# Recognition of a Sanguibacter AMP-dependent synthetase/ligase by a minibinder

The target is an AMP-dependent synthetase/ligase domain-containing protein from Sanguibacter, possibly a single domain of it.

Target sequence: MTAHPARRDQRRVPLPVSWTLLVHRARLLASYLDRSGVRPGDRVAIDMPAGPALTALTYACWQSGMTVVVSDPSLTTGQRIDAFSRAEPTALVSTSPGLRASRSISSVRVRVAAEPLTVVARAVLHSGWDERELSRGRLTDGSTPRDVPAEAAVVVGQDADGQPSSTSYSQSELVTLASV

Starting binder sequence: DDDDEEDEELAEKMEELLQKLLNTTSKEEIKKIYEKLKELKKKYPKSDLNDVLREMMLFAVFYFLVVA

Here is the predicted structure of the unmutated complex.
Amino acid sequence: MTAHPARRDQRRVPLPVSWTLLVHRARLLASYLDRSGVRPGDRVAIDMPAGPALTALTYACWQSGMTVVVSDPSLTTGQRIDAFSRAEPTALVSTSPGLRASRSISSVRVRVAAEPLTVVARAVLHSGWDERELSRGRLTDGSTPRDVPAEAAVVVGQDADGQPSSTSYSQSELVTLASV
Amino acid sequence: DDDDEEDEELAEKMEELLQKLLNTTSKEEIKKIYEKLKELKKKYPKSDLNDVLREMMLFAVFYFLVVA
């Protein structure tokens, strides 16, 4: 341990405000997932539209050692539930109708309502946080995932023949994919 | 000192890109944001913000997969 007070020499590197908010929201979401019974190594299907809430929840999952399962955005609601079921997720985040529709998915152990999570993902801005305090967030806090699962993301969809499909990506595979 | 000013400038550029990323619905725009993040990472190789840049690049790729 380099136990000298490195924290005292921290000059409060200014972080992007939206990043600090993302990290804070992700910590709240990770705590909620833990209390709901989601565990490291779980496949968490996230039935939410792209946006800040999905992003924060994804970061929360990765920071907690969980795999995220997301659907191809072109799928209909029925196709999406079928596609999720084939990935055998252990947890599902969805709206009330989606959670009810998922009752046929035997692999799901934990069902989490998405509506409260969307509120958490946005409510921090209205809680009176000082914008300067958010900008002075600690650079090293919560920004480095440690026990990232072998699968970072699973994208479920349909293949060319219309059959359900899934593709797993590690973090390094995601980075390689973008380099094309 | 000088490091603080450089990091503040980089953080402002990253904030602009992150806001665009979180509000876009276009795969084309996501690709452009990713390339700009990559350029920033090359331009500021010793910045304390490089871990955040790497995470933002990862999110850009992930977002590319989930946006119609």

All structures and effects on binding described here come from a structure prediction model, so they are plausible estimates and have not been measured.

## The binder's helices and their target partners

The first variant carries E35K in helix 2 of the binder, where the glutamate has no lasting contact with the target. Predicted binding is essentially unchanged, and the starting design remains the baseline, the best design so far, on which each variant is built. The lysine finds no partner either, which probably explains why reversing the charge matters so little. Elsewhere, binder A11 comes to rest against target P14.

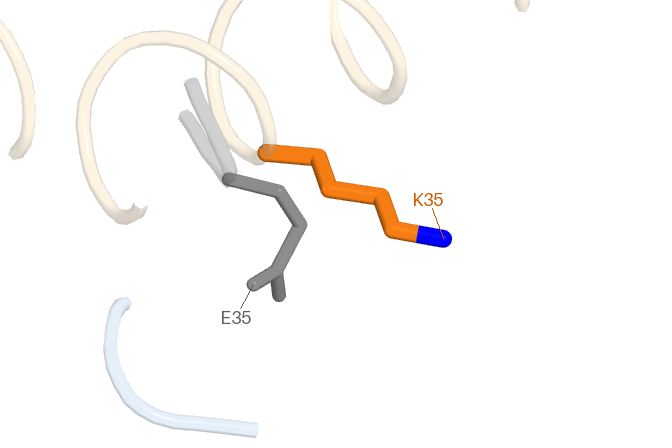
The binder's E35K substitution, with the old side chain gray and the new one orange; target residues are blue in the close-ups, but none is near enough to appear here. These views use one predicted model apiece and draw its polar contacts as dashes; a bond that most other predictions lack is treated as absent in the text.

The next variant combines D3Q, D4Y, E15H and V61L. In the baseline, binder D3 grazes target R11, D4 forms a salt bridge with it, and V61 lies against target L174 and A178. Binder E15 rests on target P16, V17 and S18, hydrogen bonding to the backbone of V17 and S18 and to the S18 side chain. The modelled interface deteriorates sharply, and the binder can no longer be placed reliably. Losing the salt bridge and these hydrogen bonds is a plausible cause, although no single substitution can be blamed.

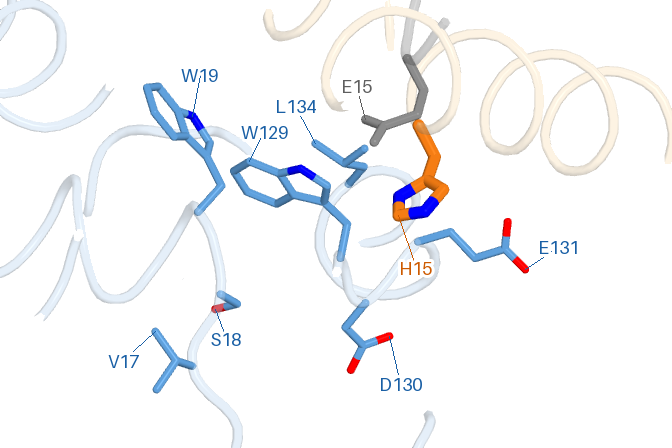
Binder substitution E15H, with target V17, S18, W19, W129, D130, E131 and L134.

E15Y is then paired with Y63H. Besides the glutamate at target V17 and S18, this replaces a helix 3 tyrosine that touches target A50 and G51 and hydrogen bonds to the G51 backbone. The calculation strongly disfavors the pair and yields no trustworthy binding mode. Target V17 and S18 begin a helix, where free backbone NH groups typically welcome a carboxylate. Tyrosine would be a poor replacement in that role, though Y63H may also contribute.

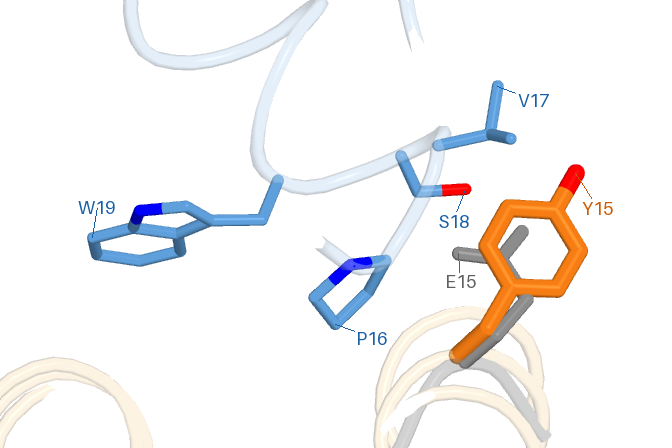
Binder substitution E15Y, laid onto the baseline pose beside target P16, V17, S18 and W19.

Another variant joins E15V to E55L, F62N and L65Y. Apart from the hydrogen-bonding E15, the original residues belong to binder helix 3: E55 leans on target W19, F62 sits among target T58, W62, V68, V70 and A153, and L65 meets target V155, Y169 and L177. Predicted binding is greatly reduced, and the new contacts cannot be assigned with confidence. A valine side chain cannot accept hydrogen bonds, and asparagine is a small, polar stand-in for a phenyl ring, so several parts of the interface may suffer at once.

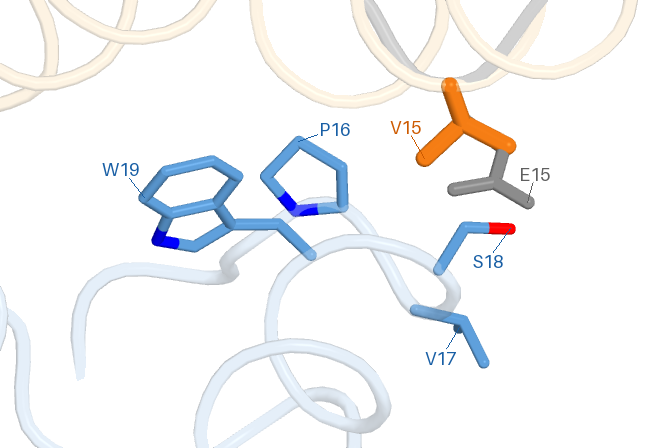
Binder substitution E15V, superimposed on the baseline pose with target P16, V17, S18 and W19.

L49M alone alters a leucine early in binder helix 3 that touches target V13. The modelled interaction gets much weaker, leaving no well-defined pose. Methionine is still hydrophobic, but it is unbranched and more flexible and might pack differently. The leucine's modest contact does not explain so large an effect.

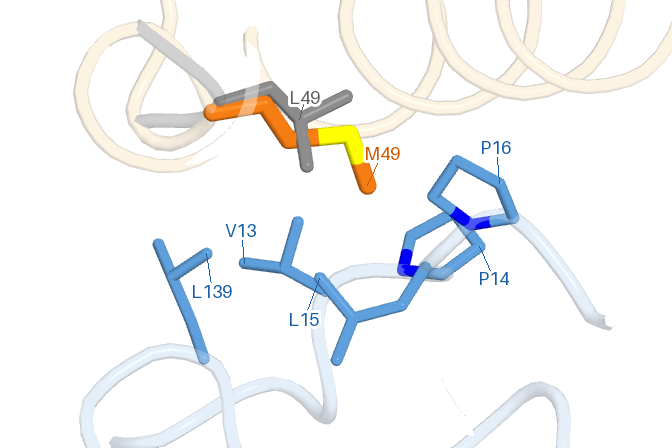
Binder substitution L49M, laid onto the baseline pose near target V13, P14, L15, P16 and L139.

L22Y, E55R, F62K and L65V come next as a group. Binder L22 touches target T55 and E55 touches target W19, while F62 and L65 cover the largely nonpolar surface that includes target W62, V70, V155 and Y169. This combination is heavily disfavored by the calculation, which settles on no convincing arrangement. Putting a charged lysine in the phenylalanine's hydrophobic site is a likely cost, but its effect is not separated from the others.

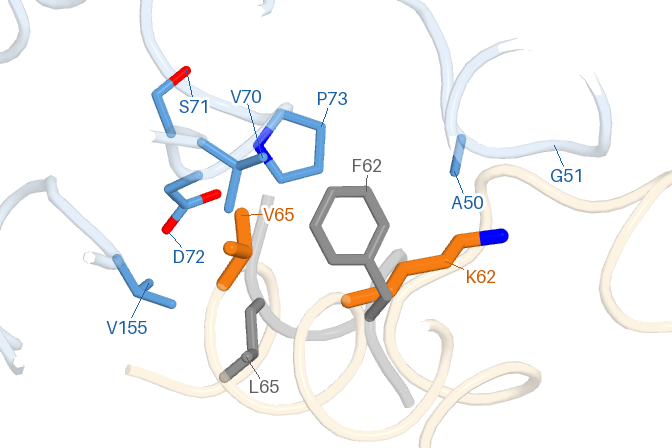
Binder substitutions F62K and L65V, with target A50, G51, V70, S71, D72, P73 and V155.

## The loop before helix 3

K46D, still on the starting design, reverses the charge of a binder loop residue with no persistent target contact. Predicted binding is improved, and K46D enters the baseline. The aspartate has no steady partner either, and binder D48 and L49 lose contact with target V13. A change in loop conformation or longer-range electrostatics could be responsible, but the contacts do not account for the gain.

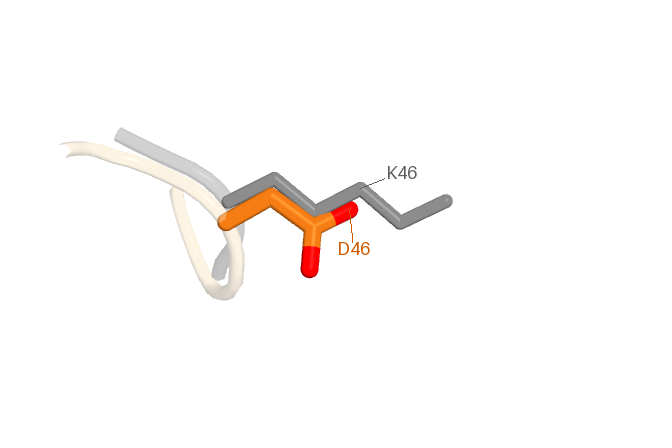
Binder substitution K46D, with no target residue close enough to be drawn.

## Around target S18 and W19

E15D shortens the binder carboxylate that lies along target P16, V17 and S18 by one methylene group. The modelled interface deteriorates markedly, and the baseline keeps its glutamate. Aspartate preserves the hydrogen bonds but packs only against target P16. Elsewhere, binder F59 loses target T58, while D48 and L49 return to target V13. In this setting the hydrogen bonds seem insufficient, perhaps because the shorter side chain makes them at the expense of nearby packing.

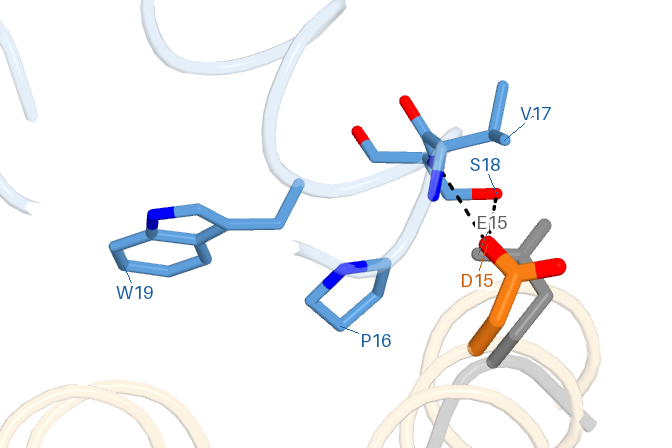
Binder substitution E15D beside target P16, V17, S18 and W19.

The following variant combines E15D with D4E, L18F and L58V. In the baseline, binder E15 holds the start of the target helix, D4 pairs with target R11, L18 touches target S18 and W19, and L58 touches target W62, Q171 and L174. The modelled interaction gets stronger, and all four substitutions are carried forward.

Binder D15 now keeps its hydrogen bonds while packing against both P16 and V17 of the target. Binder E4 lies on target P14 and forms a salt bridge with target R136, F18 extends its reach to target L22, and V58 exchanges target Q171 for the nonpolar V175. Along binder helix 3, M56 gains target P16, M57 gains target A178, V61 moves from target L174 to L177, and F59 loses target T58. Because E15D alone is disfavored, its companions presumably compensate for it or create a fit that suits the shorter residue. Which of them does so is unresolved.

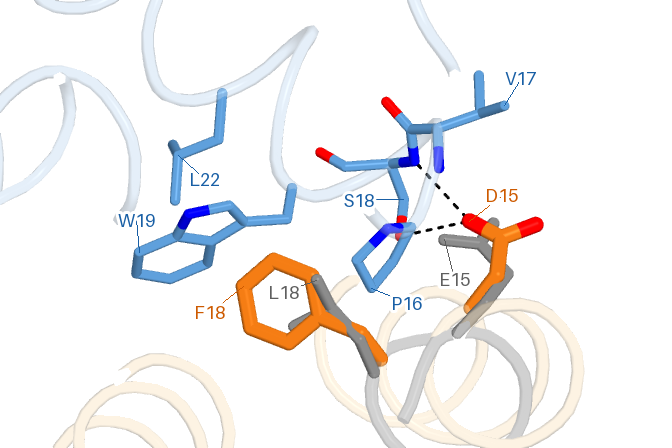
Binder substitutions E15D and L18F, with target P16, V17, S18, W19 and L22.

F18W enlarges the binder ring that rests on target S18, W19 and L22. Predicted binding is reduced, so phenylalanine stays. Tryptophan retains those partners and adds target T55, while binder F59 gives up target L22 for T58. The indole may crowd its neighbor, which would explain why reaching more of the target brings no benefit.

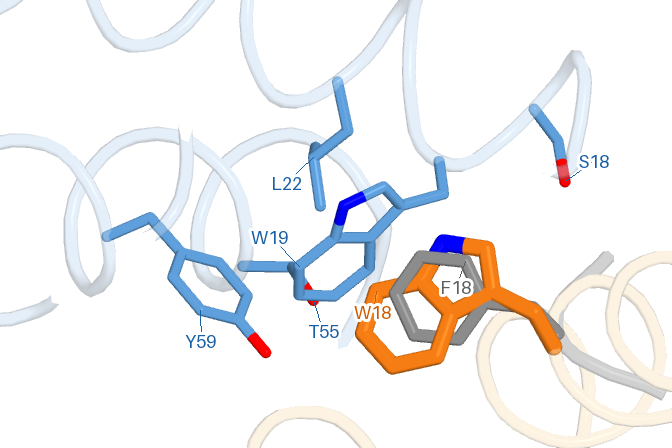
Binder substitution F18W among target S18, W19, L22, T55 and Y59.

## Helix 3 and the surface around target W62

F59L removes a binder aromatic ring that contacts target W19, L22, T55, Y59 and W62. The calculation neither favors nor disfavors the change, and F59 is retained. Leucine keeps the aromatic partners, target W19, Y59 and W62, which may be the essential part of this site. Binder M57 also loses target A178, and Y63 loses a hydrogen bond to target T55, without an evident net cost.

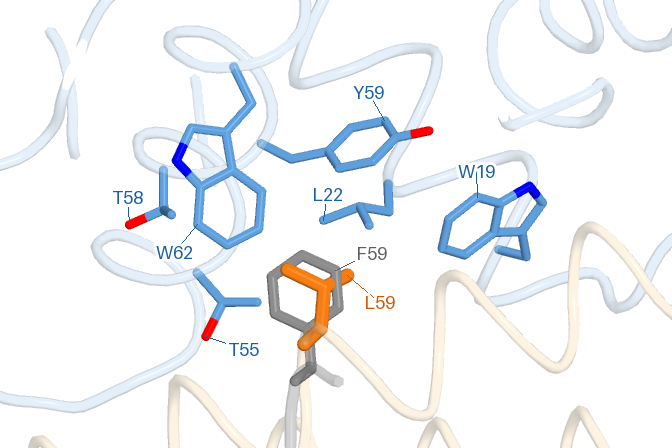
Binder substitution F59L, with target W19, L22, T55, T58, Y59 and W62.

One helical turn further on, F62W replaces the binder phenylalanine lodged among target T58, W62, V68, V70 and A153. Predicted binding stays about level, and the baseline stands. The new ring keeps target T58 and W62 but trades the strand residues for L54 and T55, and binder Y63 again loses its hydrogen bond to target T55. One patch of packing appears to substitute for another.

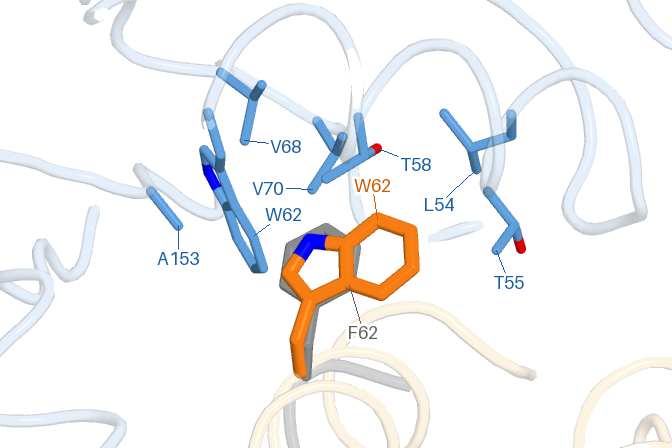
Binder substitution F62W, with target L54, T55, T58, W62, V68, V70 and A153.

V66L and A68N alter the binder's C-terminal end, where V66 meets target V70 and A68 only brushes target P73. The modelled interaction is about as strong as before, and neither substitution is kept. Both new residues repeat the old contacts, suggesting some latitude in size at this edge. Binder L22 gains target P52, while binder F59 loses target L22.

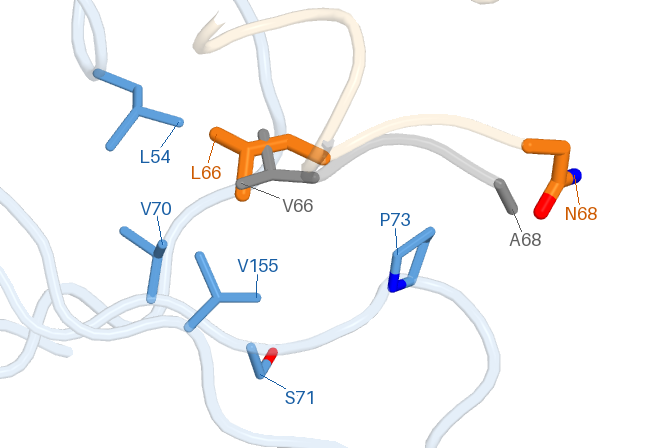
Binder substitutions V66L and A68N near target L54, V70, S71, P73 and V155.

## Helix 1 and the binder's tail

Q19E puts a charge on a binder residue that skims target S18. Predicted binding shows no clear change, so the baseline keeps glutamine. The glutamate settles more fully against S18 but gains no hydrogen bond or salt bridge, which may be why it adds so little.

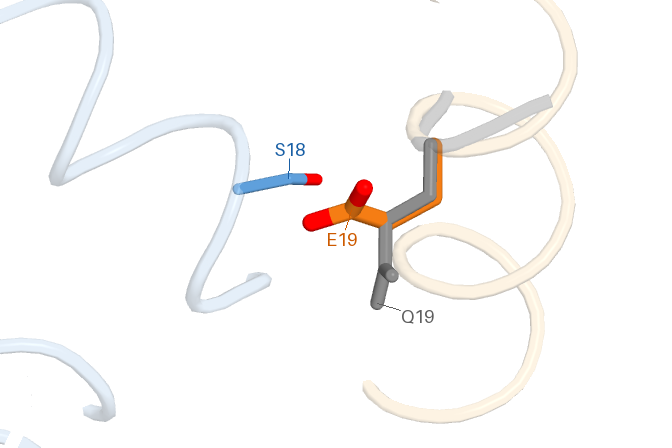
Binder substitution Q19E next to target S18.

D7N, D15I, F59M and A68P are introduced together. Binder D7 touches target P14, D15 hydrogen bonds to target V17 and S18, F59 occupies the site lined by target W19, Y59 and W62, and A68 is at the fringe of target P73. The modelled interface deteriorates severely, and the variant is set aside.

The binder shifts on the target: I15 lies against target W129, D130 and E131, and binder L22 reaches target L125. Binder positions 4, 7 and 8 leave target P14, and the salt bridge to target R136 disappears. Binder M59 retains only target T55 and W62, while P68 rests on target P73. Loss of the position 15 carboxylate plausibly releases helix 1, in keeping with earlier variants, although here too other substitutions accompany it.

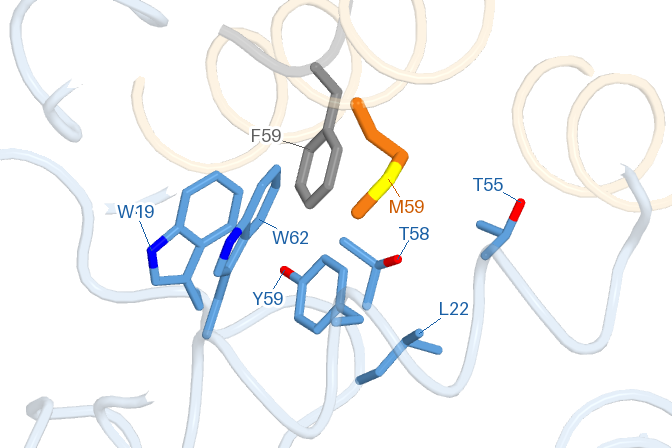
Binder substitution F59M, with target W19, L22, T55, T58, Y59 and W62.

E8A and V67I change opposite ends of the binder chain, where E8 lies against target P14 and V67 makes only glancing contact with target A50 and P73. The pair is favored by the calculation and joins the baseline. Alanine maintains the contact with target P14, and isoleucine packs against target P73. Binder L22 gains target P52 and E55 forms a salt bridge with target R146, while Y63 loses its hydrogen bond to the target G51 backbone. Nonpolar side chains may suit these proline surfaces, and alanine favors a helix, but neither substitution is tested alone.

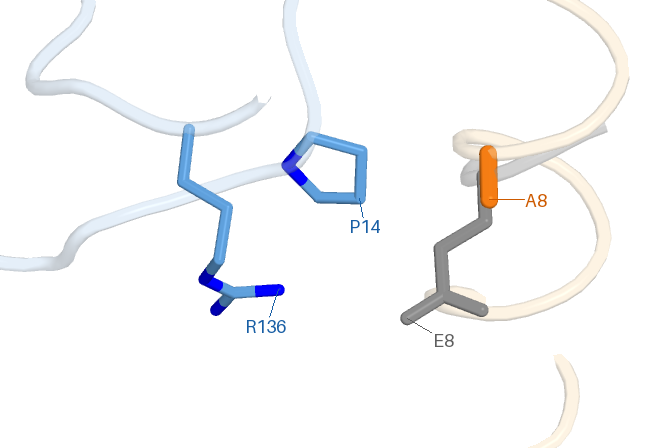
Binder substitution E8A, with target P14 and R136.

## The interface as a whole

The best design overall carries D4E, E8A, E15D, L18F, K46D, L58V and V67I. Its predicted binding is greatly improved over the start, and its interface is modelled with confidence.

Final binder sequence: DDDEEEDAELAEKMDELFQKLLNTTSKEEIKKIYEKLKELKKKYPDSDLNDVLREMMVFAVFYFLVIA

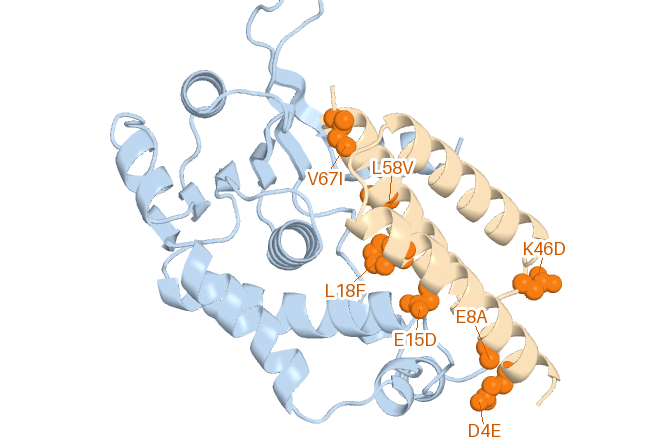
The whole final complex, with the target pale blue, the binder pale orange and the side chains that differ from the start shown as orange spheres.

The predictions favor a carboxylate at binder position 15, hydrogen bonded to the start of the target helix at V17 and S18. Glutamate serves in the starting context, whereas aspartate is favored only in company with D4E, L18F and L58V. Nearby, phenylalanine is preferred to tryptophan at position 18, and binder A8, A11 and M14 cover target P14 to P16.

Helix 3 supplies most of the modelled hydrophobic surface. Position 59 accepts phenylalanine or leucine against target W19, Y59 and W62, and position 62 accepts phenylalanine or tryptophan beside target T58 and W62. Binder V58 and V61 meet the target helix from L174 to A178, while L65, V66 and I67 extend the aliphatic packing to target Y169, V70 and P73. Around this core, binder E4, D48 and E55 pair with target R136, R11 and R146, respectively, and aspartate is favored over lysine at position 46 without a steady contact.

The calculations argue against L49M, F18W and E15D on its own. They also disfavor every variant that removes the acid at position 15 or puts asparagine or lysine at position 62, although those changes are only seen alongside others.